Researcher: The target is bacterial 5-oxoprolinase subunit A: MRIDINADLGEGFGPYSIADDEALMPLITSANIACGYHAGDPVIMDRTVRLAQENGVDLGAHVSFPDRMGFGRRVIQMDATEIEKHVLYQLGALDAFARVTGQRIRHVNPHGALGNLASADAKTAEALVTAVRQFDPEIRFLVLPGSALEEAANAAGLSCWRLFLADRAYAKDGQLAPRALPGAVIKDEAAVLARLLKLLRDGVVVTIDGETIDMPVHSILVHSDTPGAAALAHAIRKALDDVGAAIVPLSKQA

The starting design is an 87-residue minibinder: SSKEKFLEILKKVDPEHYKDMVSAIETFEEDPDDLSISLDNFVFLFLRDHGDKVPPSVREVLKAALKYMKENGLGSKKVIEFLEKIL

Where do they meet?

Modeller: The site includes target R68, M69 and G70 in a helix, and loop residues such as F13, Y16, S17, I18, F71, R73 and R74. It mixes hydrophobic side chains with arginines, and the binder faces it mainly with helices 2 and 3. Every structure and binding effect I describe is a computational prediction, not a measurement. Each round is compared with the incumbent, the best design so far.

Researcher: Summarise what S38→G does to binding.

Modeller: Predicted binding is reduced. Binder S38, in helix 3, hydrogen-bonds to the backbone of target M69. Glycine has no hydroxyl and only grazes that residue. The missing bond probably matters, and glycine may also loosen the helix.

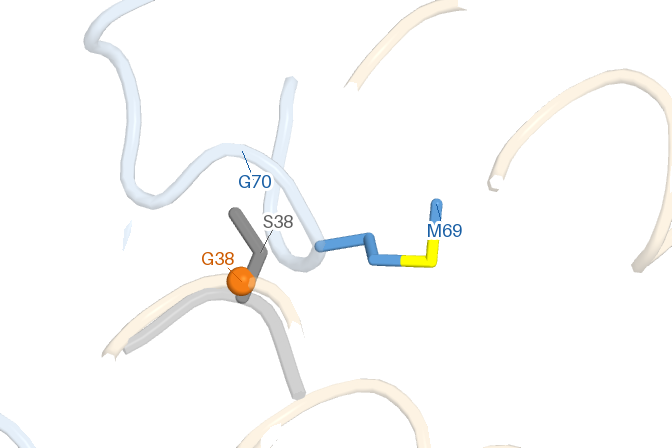
S38→G beside target M69 and G70, with the old side chain gray, the new one orange and target residues blue. The close-ups each come from a single predicted structure, whose polar contacts are dashed; only those that persist from model to model count as bonds in the text.

Researcher: Should I prioritize A24→R?

Modeller: No, predicted binding falls sharply. Binder A24, in helix 2, lies just within reach of target R74. With arginine there, no reliable bound arrangement emerges. A long, positive side chain plausibly crowds the site and repels R74.

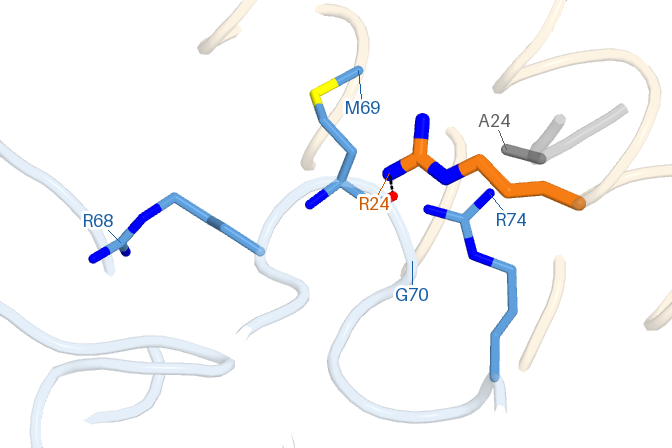
A24→R with target R68, M69, G70 and R74.

Researcher: True or false: K78→L makes it a weaker binder.

Modeller: True, it is predicted to be weaker. Binder K78, in helix 5, hydrogen-bonds to the backbone of target S17, which leucine's side chain cannot do. Binder N41 and F44 also lose contact with target F13, so the lysine may steady this edge of the interface.

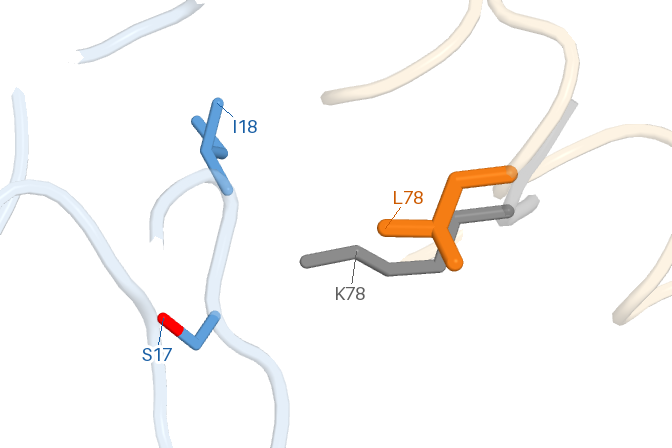
K78→L with target S17 and I18.

Researcher: I'm deciding whether to order N41→K. Does it bind better or worse than the incumbent?

Modeller: Far worse, in the prediction. Binder N41, in helix 3, rests against target F13 and hydrogen-bonds to the R68 backbone. Lysine instead reaches target Y16, M69, F71 and the H38 backbone, while binder K78 loses its bond to target S17. The new contacts apparently cannot replace the short amide's fit.

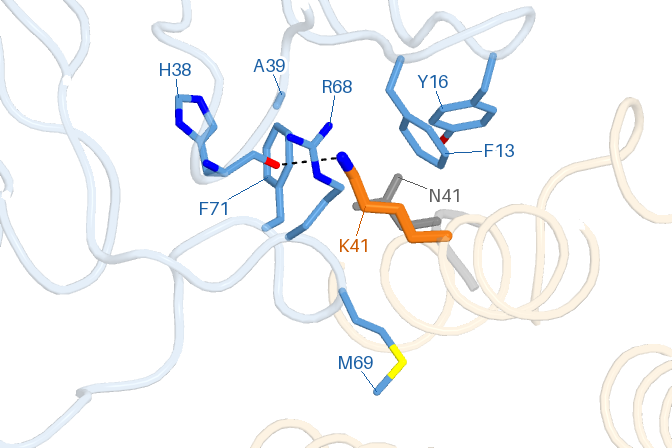
N41→K amid target F13, Y16, H38, R68, M69 and F71.

Researcher: What is the binding consequence of I37→F?

Modeller: Reduced binding is predicted. Binder I37, in helix 3, lies against target F71. Phenylalanine keeps that contact and adds target I18 and R73. The contacts don't explain the drop, though the ring may fit awkwardly.

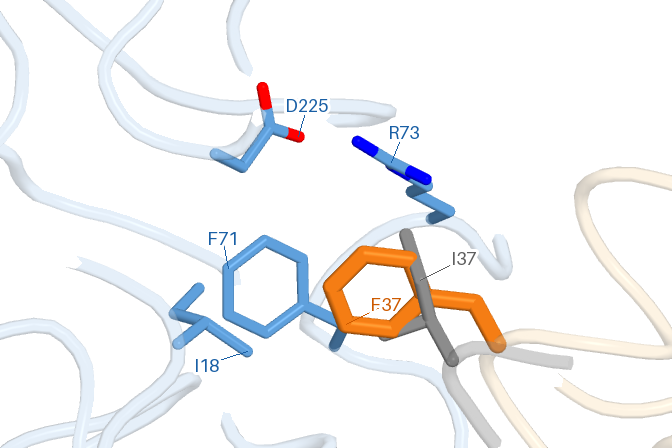
I37→F with target I18, F71, R73 and D225.

Researcher: Does F28→L deserve priority?

Modeller: No, binding is expected to fall. Binder F28, in helix 2, covers target G70, R73 and R74, whereas leucine reaches only R73. Binder M21 also leaves target M69, and K78 loses its S17 bond. A flat aromatic face probably suits the exposed glycine and arginines better.

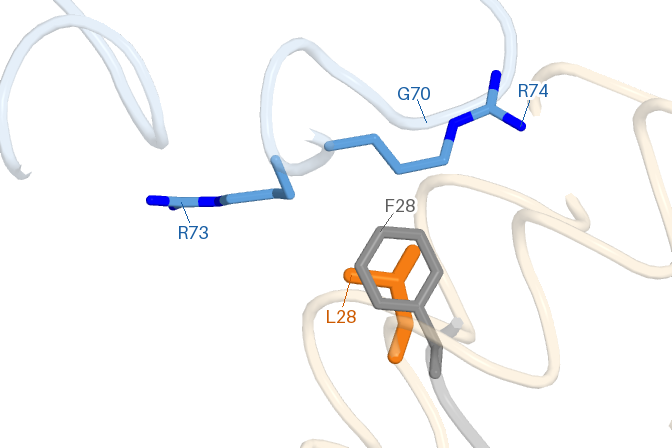
F28→L with target G70, R73 and R74.

Researcher: True or false: L45→A weakens binding.

Modeller: True, and the predicted loss is large. Binder L45, in helix 3, nestles among target F13, R68 and M69. With alanine, the complex cannot be placed with confidence. A methyl group likely leaves this hydrophobic spot unfilled.

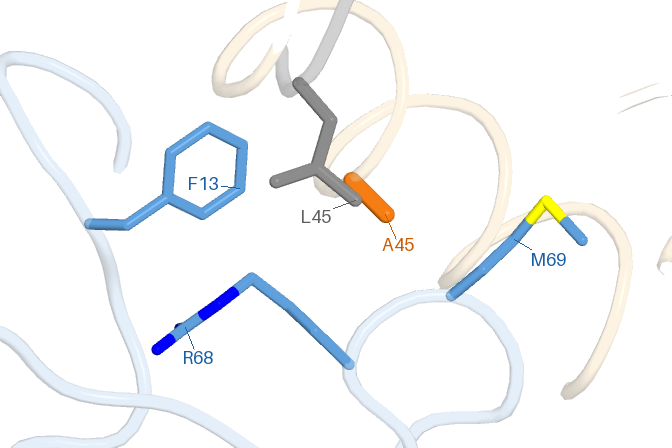
L45→A with target F13, R68 and M69.

Researcher: If I order D34→S, do I get better or worse binding than the starting design?

Modeller: Better; predicted binding improves, so this becomes the incumbent. Binder D34, in helix 3, forms a salt bridge with target R73, and serine makes a hydrogen bond instead. Target F13 gains contact with binder R48 and loses F44. A neutral hydroxyl may cost less to strip of water, but the contacts leave the cause open.

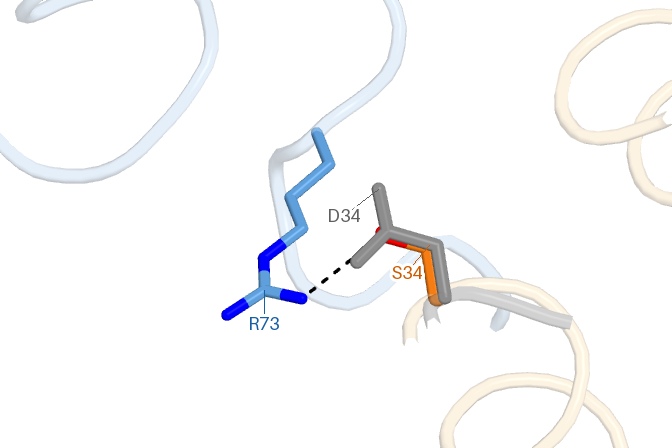
D34→S beside target R73.

Researcher: Sum up the effect of F82→L on that new incumbent.

Modeller: Modelled binding is greatly reduced. Binder F82, in helix 5, has no consistent target contact here. Leucine touches target Y16 and binder F44 regains F13, but binder L45 loses target M69 and R48 loses F13. Perhaps the ring supports the binder's own packing and so positions helix 3. The mutation is dropped.

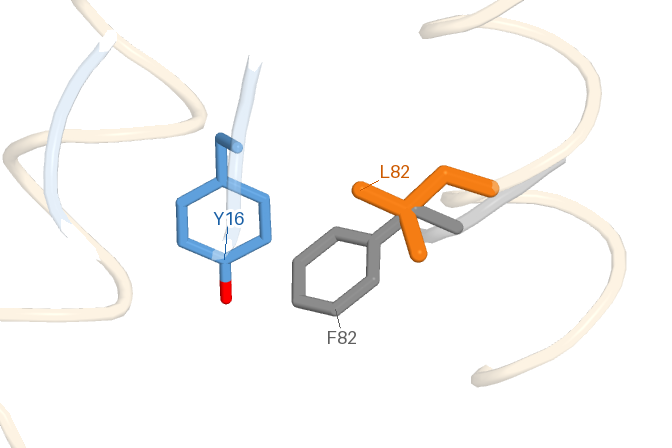
F82→L beside target Y16.

Researcher: Should R48→I be high on my list?

Modeller: Yes, predicted binding rises, and it joins D34→S in the incumbent. At this helix 3 position, both side chains lie against target F13, though binder L45 loses target M69 after the change. Isoleucine probably suits the aromatic ring better. It also removes a positive charge that sat near target R68 in the starting design.

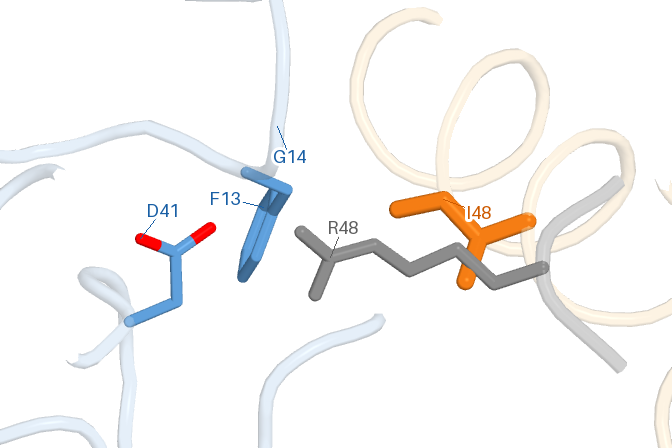
R48→I with target F13, G14 and D41.

Researcher: True or false: P55→T gives a weaker binder.

Modeller: False, it is predicted to be stronger, and it is carried forward too. Neither residue at this binder loop position keeps contact with the target. However, binder D52 now touches and hydrogen-bonds to target Y16, and L45 regains M69. Replacing the rigid proline may let the loop settle closer.

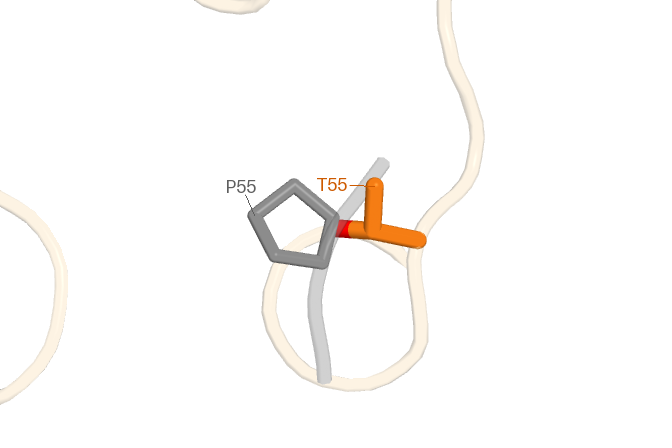
P55→T, with no target residue near enough to be drawn.

Researcher: I'm considering ordering A24→V. Better or worse than the incumbent?

Modeller: Neither; predicted binding is about the same, so alanine stays. Where alanine only brushes target R74, valine sits against both M69 and R74. This helix 2 position seems to tolerate a small neutral side chain, unlike arginine, without rewarding the extra contact.

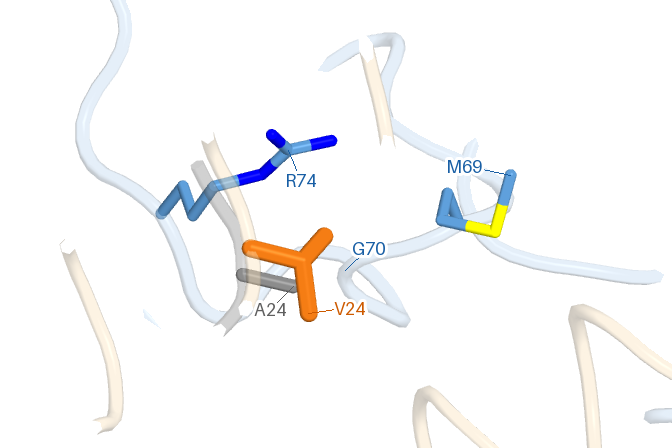
A24→V with target M69, G70 and R74.

Researcher: Summarise how S38→W affects binding.

Modeller: Predicted binding is much reduced. Tryptophan trades serine's hydrogen bond to the target M69 backbone for contact with M69, G70 and R74. Binder N41 picks up target F71, but D20 and S23 lose hydrogen bonds to target R74, and M21 leaves M69. The bulky ring probably displaces helix 2. Together with the glycine result, this suggests a need for a small hydrogen-bonding side chain.

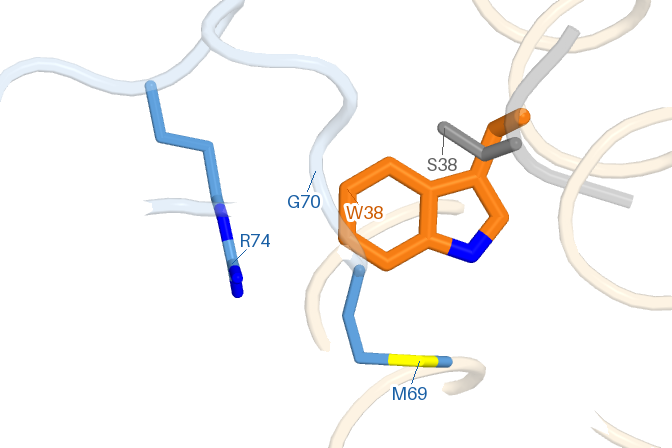
S38→W with target M69, G70 and R74.

Researcher: Would you prioritize D33→G?

Modeller: No, computed binding falls. Binder D33, in helix 3, lies at the fringe of target R73, R179 and K187, while glycine makes no lasting contact. Binder V79 gains target Y16, but L47 loses it, and F44 loses target S17 and I18. Aspartate may offer longer-range attraction to those positive residues, or glycine may destabilise the helix.

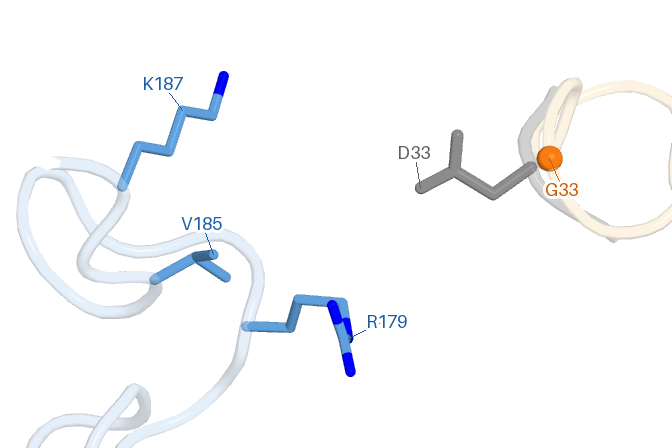
D33→G with target R179, V185 and K187.

Researcher: Which design is best overall?

Modeller: The one carrying D34→S + R48→I + P55→T, which has a confidently modelled interface and is predicted to bind far better than the start: SSKEKFLEILKKVDPEHYKDMVSAIETFEEDPDSLSISLDNFVFLFLIDHGDKVTPSVREVLKAALKYMKENGLGSKKVIEFLEKIL

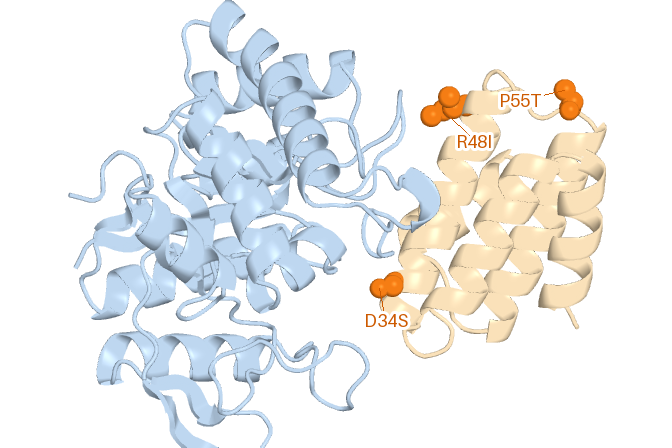
The final complex, with the target pale blue, the binder pale orange and the side chains that differ from the start as orange spheres.

Researcher: So what does this target want from a binder?

Modeller: The predictions favor hydrophobic cover for target F13 and M69, from binder L45 and I48, with aromatic F28 over target G70, R73 and R74, and I37 against F71. Binder H17, M21 and F42 also surround target M69, and F44 lines the Y16 loop, though none of those was varied.

They favor well-placed polar groups too: binder S38, N41 and K78 bonding to the target backbone, S34 to target R73, and D52 to Y16. Binder D20 and S23, also never varied, engage target R74. At the margins, the models prefer D33, F82 and threonine at 55.

They argue against long positive side chains at binder positions 24, 41 and 48, large rings at 37 and 38, glycine at 33 and 38, and smaller side chains at 28, 45 and 82. Touching more of the target does not by itself improve predicted binding.